Substitutions in an antibody Fv against a Variovorax DUF1508 protein

The site on this DUF1508 domain-containing protein from Variovorax poses a mixed chemical problem. Its strands and loops place acidic and basic side chains beside nonpolar patches and exposed backbone, so a binder must cover surface without stranding polar groups. All structures and outcomes here come from computation, and none from measurement.

Target sequence: MKYVVIPLRGGRWVWELRDAEGVAVCGSTSNFATRDAALQAIHAVRALTQRAKIFDPLGNVLEVGTTERATPNASNSKPS

Starting Fv: VH: EVQLVESGGGLVQPGGSLRLSCAASGYTGDDFNIHWVRQAPGKGLEWVGMILAGEGIIRFNPNFKDRFTISADTSKNTAYLQMNSLRAEDTAVYYCATLDEILGFFLYWGQGTLVTVSS VL: DIQMTQSPSSLSASVGDRVTITCKSSQSLFIFGLLPAKLAWYQQKPGKAPKLLIYWGDYLQSGVPSRFSGSGSGTDFTLTISSLQPEDFATYYCQQSLISPRTFGQGTKVEIK

Predicted starting complex, target first:
């Protein structure tokens, strides 16, 4: 998987996380005024998501595998 | 500049097998991606599958997963499409192509190689 | 899979005409958060590989003449050739990259009148 930092018109930036096929799995929910702001947003996502838990609609933790969180974190959910 | 050259096309009988090659030049390293796209005579384009050669990751259009395999030889910068149990409907020009890393679309294409499956 | 439907399947036009080709996807090619549209246009001449013209719905690829333009929203996309030239007689394909497998429209053949 790769993070890609993407320049848009008007000097704006976004990022995407892409799979091996180059298909976007998730990305930024807004654009950024600078490349560095997009990079910092990527770093924040990388730092936080490994420990994030998954919840069902009732608020119960969904255990897919054996991963346990060390501290509570909100994670970015992808639309489906 | 990336250049892609397909080879290995030809005439084959139904049920036969054929291996296509895609040689890349001007593209080095473990991250090169090769996609296969085919075009039946007078028809549109169909994505077949891909390899990310450095990591050895392979993805297929579900329509092909049981009869076709993809491999690569990174020392030769070459990807291969192995086609088995060929049918008349597999008659097509087969292209290899690579995505631009930023754009995420096929920027570089080979000129294609014709595969004809007939009795 | 995302189905891509082009219209028309073919058209005849004269040099200098404005040509419009449409492409409709079976679901939106935009991701919430305003990420780039997952739509490209390719030109293909007989016996040749496709050539990228437009990416992200309306961005012009380097080296492509400015008479080509793209537009669209949601599921509906348009390729426009503002003044058709002799070298523009070709088949045009749209392609989505939102969901695997990548799929193409069936093509629009632009012929000389």
């Amino acid at each position: 998987m790769k993070y890609v930092v993407i320049p848009l018109r008007g000097g704006r930036w976004v990022w995407e996380l892409r799979d091996a096929e180059g298909v976007a799995v998730c990305g930024s929910t807004s654009n950024f005024a600078t490349r560095d702001a997009a990079l910092q947003a990527i770093h924040a996502v990388r730092a936080l998501t490994q420990r994030a838990k998954i919840f069902d609609p009732l608020g119960n933790v969904l255990e897919v595998g054996t991963t346990e969180r060390a501290t509570p974190n909100a994670s970015n959910s992808k639309p489906s | 500049e990336v250049q892609l050259v397909e080879s290995g096309g030809g005439l084959v009988q139904p049920g036969g097998s054929l291996r296509l090659s895609c040689a890349a030049s001007g593209y080095t390293g473990d991250d090169f991606n090769i996609h296969w796209v085919r075009q039946a005579p007078g028809k549109g384009l169909e994505w077949v599958g891909m390899i990310l050669a450095g990591e050895g990751i392979i993805r297929f259009n579900p329509n092909f997963k049981d009869r076709f395999t993809i491999s690569a030889d990174t020392s030769k910068n070459t990807a291969y499409l192995q086609m088995n149990s060929l049918r008349a409907e597999d008659t097509a020009v087969y292209y290899c192509a690579t995505l631009d890393e930023i754009l995420g679309f096929f920027l570089y294409w080979g000129q294609g190689t014709l595969v004809t499956v007939s009795s | 899979d995302i189905q891509m439907t082009q219209s028309p399947s073919s058209l005849s036009a004269s040099v200098g005409d404005r040509v419009t080709i449409t492409c409709k996807s079976s679901q939106s090619l935009f991701i919430f958060g305003l990420l780039p549209a997952k739509l490209a246009w390719y030109q293909q001449k007989p016996g040749k590989a496709p050539k990228l013209l437009i990416y992200w719905g309306d961005y012009l690829q380097s080296g492509v003449p400015s008479r080509f333009s793209g537009s669209g929203s949601g599921t509906d996309f348009t390729l426009t050739i503002s003044s058709l030239q002799p070298e523009d007689f070709a088949t045009y394909y749209c392609q989505q990259s939102l969901i695997s497998p990548r799929t193409f429209g069936q093509g629009t053949k632009v012929e000389i009148k």

Numbering is sequential along each chain. Binder residues carry VH or VL, and all others belong to the target. Each step is compared with the working design, initially the starting Fv.

Step 1. The likely effect of VH Phe32Leu, VH Asn33Ala and VL Pro36Phe is that binding gets neither stronger nor weaker. Neither VH position touches the target steadily. In CDR-L1, VL Phe36 packs on Leu8 where proline lay against Ile6, while VL Leu35 loses Val14, Glu16 and Gly27. The new nonpolar contact may simply offset those lost. The working design stands.

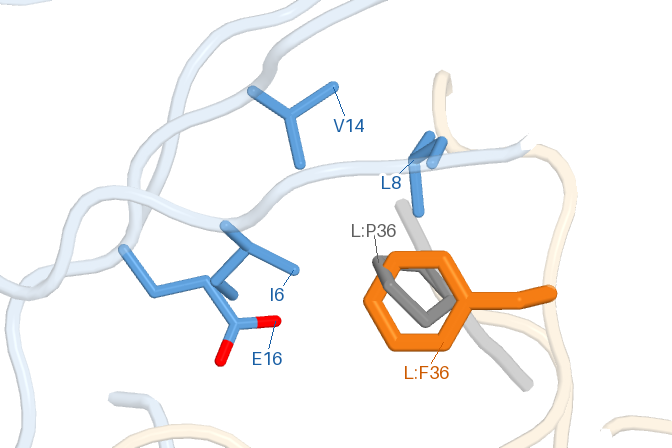
VL Pro36Phe near target Ile6, Leu8, Val14 and Glu16, with the old side chain gray, the new one orange and the target blue. In every panel, a dashed line is a polar contact in that particular model; the description keeps to bonds found in a majority of the models.

Step 2. The predicted binding outcome for VH Leu52Tyr, VL Leu35Gln and VL Tyr59His is a loss. VH Tyr52 adds Lys2 to its Ala20 contact. VL Gln35 keeps Val14 but trades its other packing for hydrogen bonds to Ser28 and the Trp15 backbone. VL His59 lacks the tyrosine's bond to the Arg9 backbone. The new bonds may not repay the cost of shedding water. Nothing is kept.

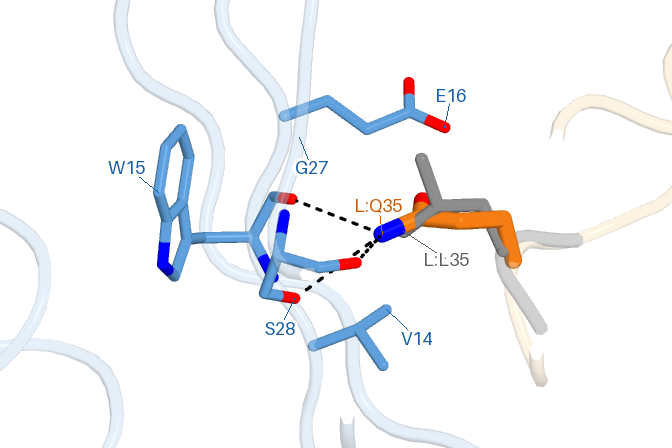
VL Leu35Gln beside target Val14, Trp15, Glu16, Gly27 and Ser28.

Step 3. Computed affinity following VH Leu52Met, VL Ile31Gln and VL Ser100Thr turns out lower. VH Met52 still covers Ala20, and VL Gln31 remains peripheral. In CDR-L3, VL Thr100 keeps serine's hydrogen bond to Glu21 and adds packing, but framework VH Trp47 loses that glutamate and VL Leu35 loses Glu16. The extra methyl group may crowd the Glu21 pocket. The set is dropped.

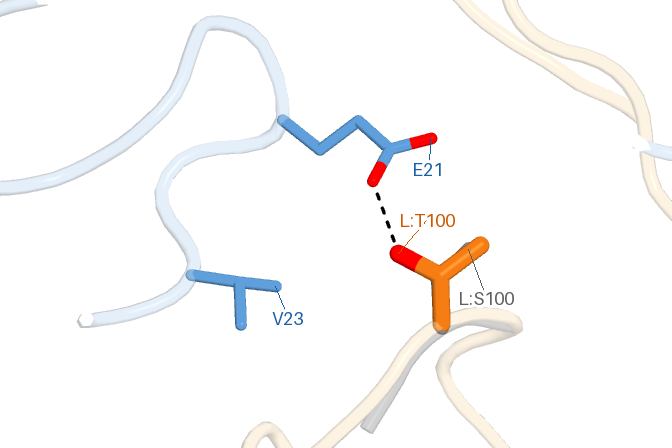
VL Ser100Thr with target Glu21 and Val23, the old binder overlaid on the new pose.

Step 4. The likely effect of VH Leu99Phe, VH Leu103Phe and VL Phe32Trp is that binding gets much weaker. In CDR-H3, VH Phe99 now packs on Gly22, while VH Phe103 and VL Trp32 only graze Arg18 and Ser28, as their predecessors did. VL Leu35 loses Gly27 and VL Trp56 gains Leu8. These modest shifts do not explain so large a drop, and the substitutions are discarded.

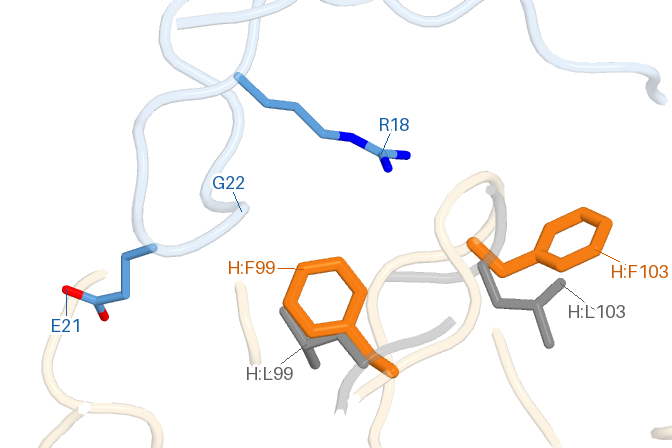
VH Leu99Phe and VH Leu103Phe near target Arg18, Glu21 and Gly22.

Step 5. The predicted outcome for VH Gly104Tyr, VL Tyr59Phe and VL Leu98Met is a large loss. VH Tyr104 packs on Arg18 and Gly22 where glycine hardly reached, and VL Arg102 loses its bond to the Gly22 backbone. VL Phe59, lacking a hydroxyl, cannot bond to the Arg9 backbone. VL Met98 still just brushes Val23. Crowding and lost hydrogen bonds are plausible causes. None is retained.

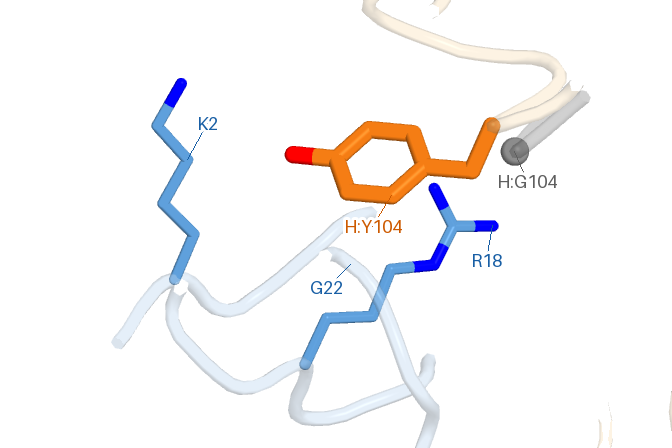
VH Gly104Tyr with target Lys2, Arg18 and Gly22.

Step 6. Modelled affinity following VH Ile102Val, VL Ile31Leu and VL Phe32Tyr turns out higher. VH Val102 preserves the backbone bond to Arg18, and VL Leu31 stays marginal at Ala24. Where phenylalanine skimmed Ser28, VL Tyr32 bonds to the Gly27 backbone and packs on Gly27 and Thr29. VL Leu34 gains Asn31, while VL Leu35 loses Glu16. The hydroxyl may anchor CDR-L1, though its contribution is not isolated. All three enter the working design.

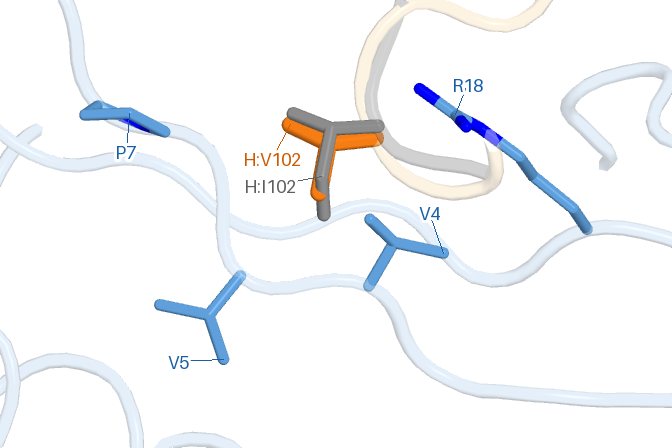
VH Ile102Val near target Val4, Val5, Pro7 and Arg18.

Step 7. The likely effect of VH Val102Trp, VH Leu103Tyr and VL Tyr59Asp is that binding gets far weaker. VH Trp102 adds packing on Val4, Val5 and Pro7, while VH Tyr103 scarcely meets Arg18. VL Asp59 replaces packing and a backbone bond at Arg9 with a salt bridge. Elsewhere, the VH Glu101 bridge to Lys2 and the VL Tyr32 bond to Gly27 disappear, suggesting that the indole disturbs the fit. The working design stands.

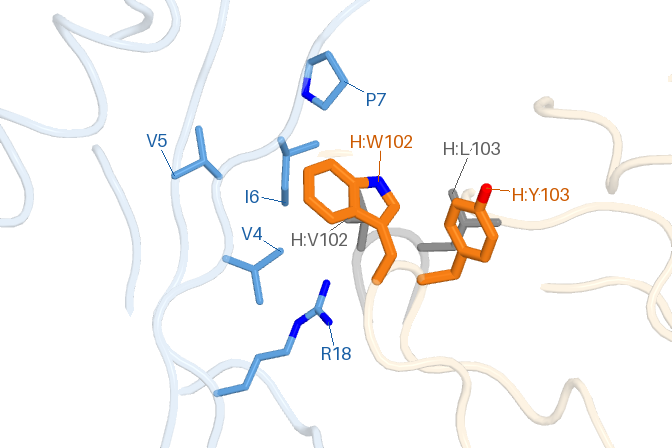
VH Val102Trp and VH Leu103Tyr with target Val4, Val5, Ile6, Pro7 and Arg18.

Step 8. The predicted outcome for VH Leu52Asn, VH Ile57Val and VH Gly104Ala is a gain. In CDR-H2, both new residues still pack on Ala20, and VH Asn52 also bonds to its backbone, which leucine's side chain cannot do. VH Ala104 lightly touches Arg18 and Gly22. Further links appear from VH Asn33 to the Ala20 backbone, VH Glu55 to the Met1 backbone and VH Asp31 to Lys2. Smaller side chains may let this polar network close. All three are carried forward.

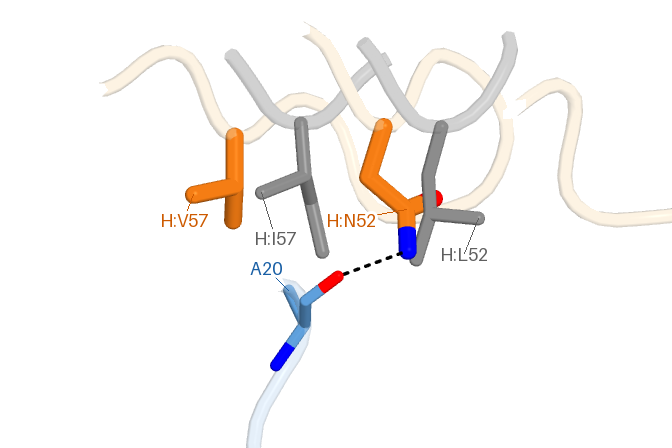
VH Leu52Asn and VH Ile57Val around target Ala20.

Step 9. Computed affinity following VH Val102Gly, VL Pro36Arg and VL Arg102Asn turns out much lower. VH Gly102 retains the backbone bond to Arg18. VL Arg36 leaves Ile6 for Val14 and a salt bridge with Glu16, while neighboring CDR-L1 residues lose packing. Short, neutral VL Asn102 gives up arginine's salt bridge and backbone bond at Glu21, probably leaving that carboxylate poorly compensated. The set is dropped.

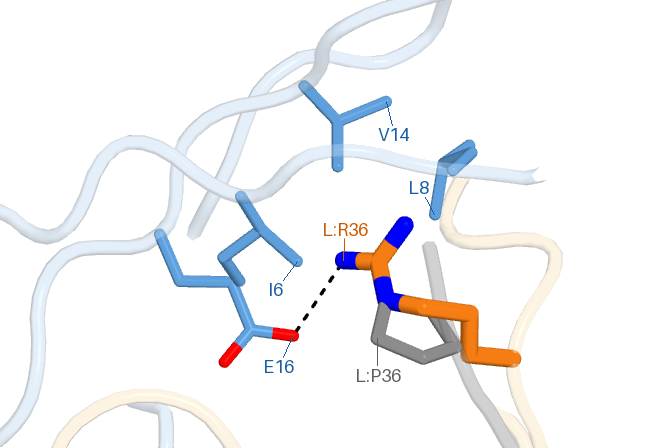
VL Pro36Arg among target Ile6, Leu8, Val14 and Glu16.

Step 10. The likely effect of VH Val102Ile, VL Leu34Ala and VL Gly57Ala is that binding stays about the same. VH Ile102 keeps the Arg18 bond, and VL position 57 has no stable contact either way. VL Ala34 meets Ser30 instead of Leu8 and Asn31, VL Leu35 regains Glu16, and VL Pro36 loses Ile6. This part of CDR-L1 seems able to exchange packing partners. The working design is unchanged.

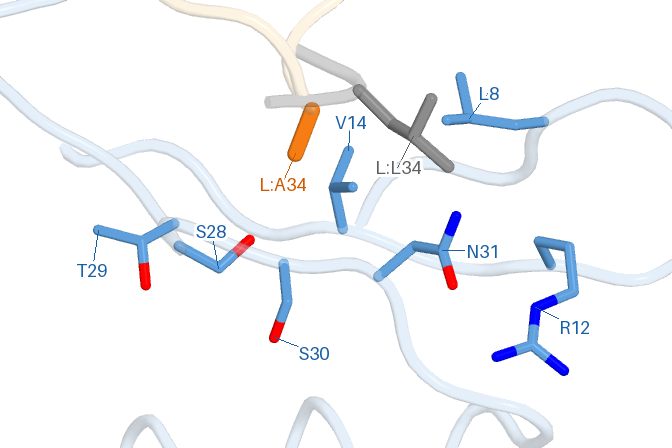
VL Leu34Ala near target Leu8, Ser30 and Asn31.

Step 11. The predicted outcome for VL Tyr32Trp, VL Leu34Ile and VL Leu35Ile is a loss. VL Trp32 only skims Gly27 and Ser28, without tyrosine's bond or packing. VL Ile34 shifts to Thr29 and Ser30, and VL Ile35 keeps Val14 but loses Gly27. A larger ring and branching near the backbone may together fit this surface poorly. Nothing is kept.

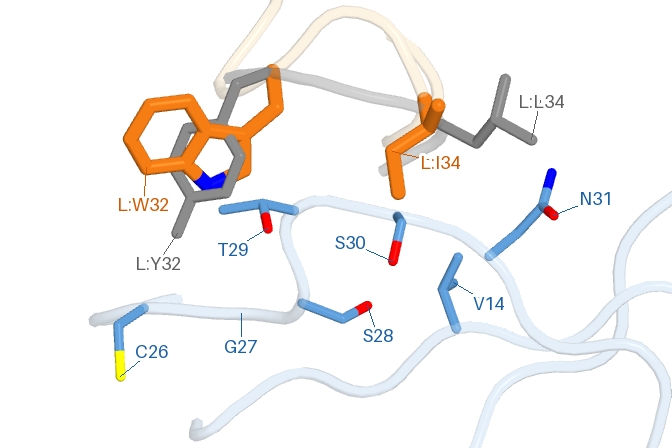
VL Leu34Ile and VL Tyr32Trp along target residues Cys26 to Asn31.

Step 12. Modelled affinity following VH Val102Ile, VL Tyr32Leu and VL Leu34Ala turns out essentially unchanged. VH Ile102 and VL Ala34 behave as in step 10. VL Leu32 keeps Thr29 but gives up Gly27, while VL Leu31 now packs on Ala24 and VL Leu35 on Glu16. The tyrosine's hydrogen bond thus appears dispensable here, perhaps because the loop repacks. The working design stands.

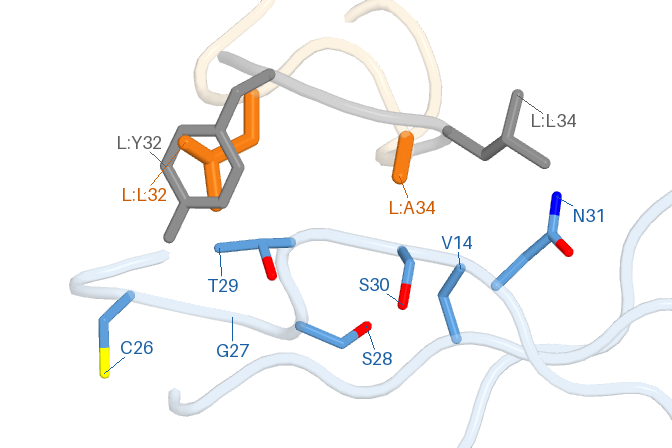
VL Leu34Ala and VL Tyr32Leu along target residues Cys26 to Asn31.

Step 13. The likely effect of VH Arg59Phe, VL Leu31Val and VL Ser100Phe is that binding gets much weaker. Both phenylalanines pack on Glu21, at the price of arginine's salt bridges to Asp19 and Glu21 and serine's hydrogen bond to Glu21. VL Val31 loses its faint contact, and VH Asn33 and VL Tyr32 lose their bonds to target backbone. Covering a carboxylate while removing its partners is probably costly. The set is discarded.

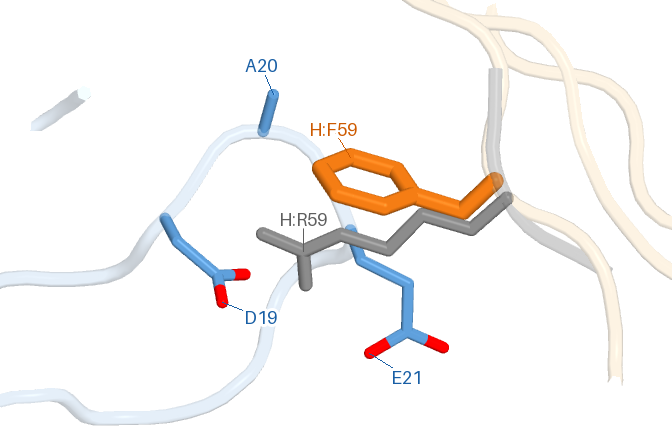
VH Arg59Phe beside target Asp19, Ala20 and Glu21.

Step 14. The predicted outcome for VH Met50Asn, VH Glu55Gln and VH Val102Asp is a large loss. VH Asn50 still packs on Glu21 and adds a bond to the Ala20 backbone. VH Gln55 and VH Asp102 preserve their predecessors' contacts, though VL Tyr32 loses Gly27 and VL Leu34 loses Asn31. The contacts leave the size unexplained, but aspartate may be unwelcome near nonpolar Val4 and Val5. None is retained.

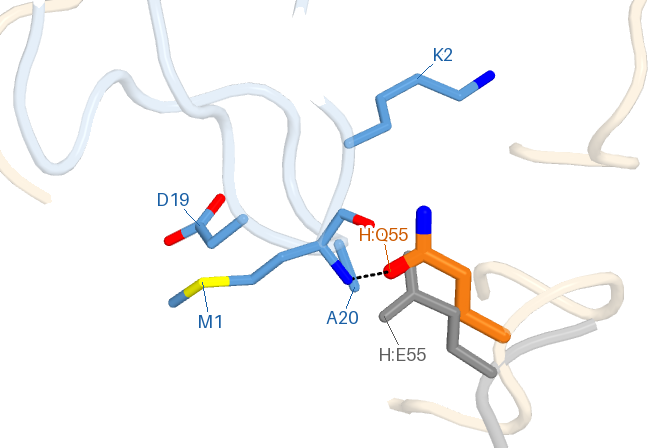
VH Glu55Gln with target Met1, Lys2, Asp19 and Ala20.

Step 15. Computed affinity following VH Arg59Tyr, VH Leu99Ile and VL Tyr32Leu turns out lower. VH Tyr59 packs on Glu21, Ser77 and Lys78 but cannot form arginine's salt bridges. VH Ile99 remains marginal, and VL Leu32 has no steady contact this time. Since step 12 tolerates that leucine, the missing positive charge is the likelier cause. The working design stands.

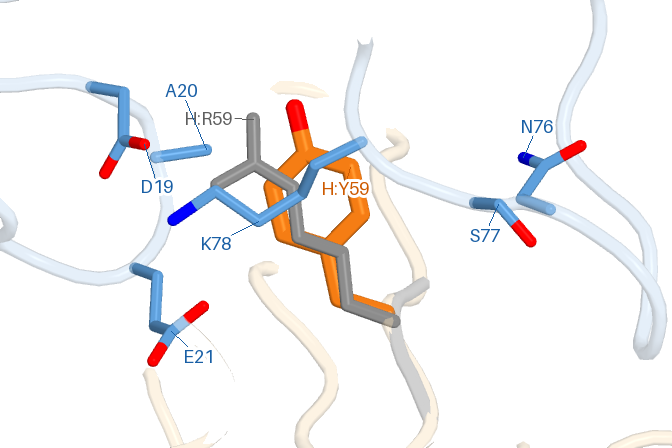
VH Arg59Tyr with target Asp19, Glu21, Ser77 and Lys78, the old binder overlaid on the new pose.

Step 16. The likely effect of VH Asn52Leu, VH Ala104Gly and VL Tyr32Phe is that binding gets far weaker. Each restores a starting residue. VH Leu52 merely packs on Ala20, VH Gly104 no longer reaches Gly22, and VL Phe32 retreats to grazing Ser28. The VH Asn33 bond to Ala20 and the VH Arg59 bridge to Asp19 also vanish, suggesting that the polar contacts around Ala20 support one another. The reversions are dropped.

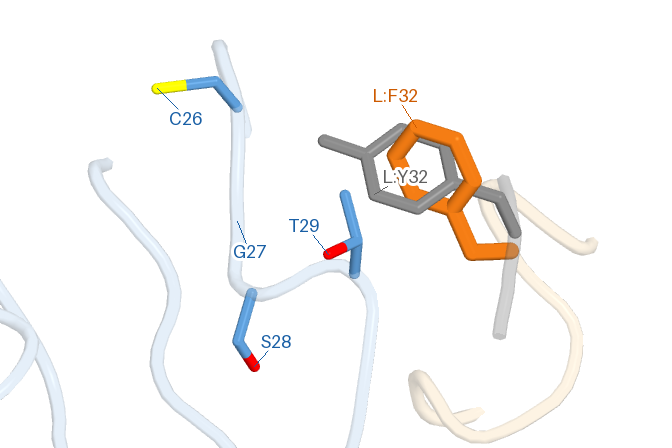
VL Tyr32Phe beside target Cys26, Gly27, Ser28 and Thr29.

The best design overall comes from step 8 and is predicted to bind better than the start, with a confidently modelled interface. It carries VH Leu52Asn, VH Ile57Val, VH Ile102Val, VH Gly104Ala, VL Ile31Leu and VL Phe32Tyr.

Final Fv: VH: EVQLVESGGGLVQPGGSLRLSCAASGYTGDDFNIHWVRQAPGKGLEWVGMINAGEGVIRFNPNFKDRFTISADTSKNTAYLQMNSLRAEDTAVYYCATLDEVLAFFLYWGQGTLVTVSS VL: DIQMTQSPSSLSASVGDRVTITCKSSQSLFLYGLLPAKLAWYQQKPGKAPKLLIYWGDYLQSGVPSRFSGSGSGTDFTLTISSLQPEDFATYYCQQSLISPRTFGQGTKVEIK

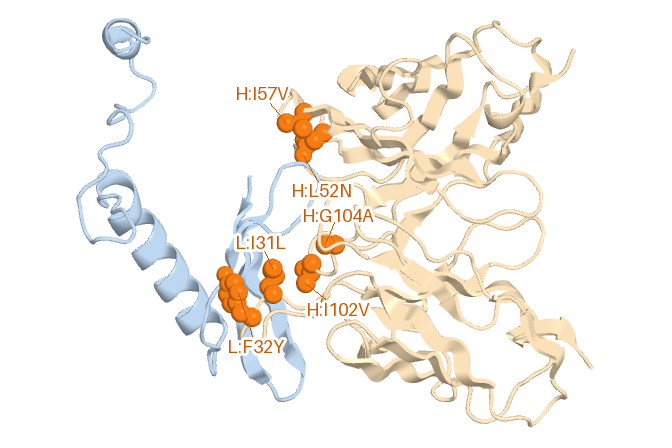
The final complex, with the target pale blue, the binder pale orange and side chains that differ from the start as orange spheres.

The predictions favor polar partners for the loop from Asp19 to Glu21: arginines at VH 59 and VL 102, serine at VL 100, and asparagines at VH 33 and VH 52 for the Ala20 backbone. VH Trp47, VH Met50 and VH Val57 supply the surrounding packing. Lys2 pairs with acidic VH Asp31 and VH Glu101, Glu16 with VL Lys38, and Arg9 with VL Asp58 and the ring and hydroxyl of VL Tyr59.

They also favor valine or isoleucine at VH 102, whose backbone meets Arg18, and nonpolar cover for Ile6 and Val14 from VL Trp56, VL Pro36 and VL Leu35. Tyrosine at VL 32 suits the Gly27 backbone, although leucine can be tolerated. Since substitutions come in groups, individual roles remain inferences, but the predictions argue against new aromatic bulk in CDR-H3 and against exchanging the polar partners of Glu21 for packing alone.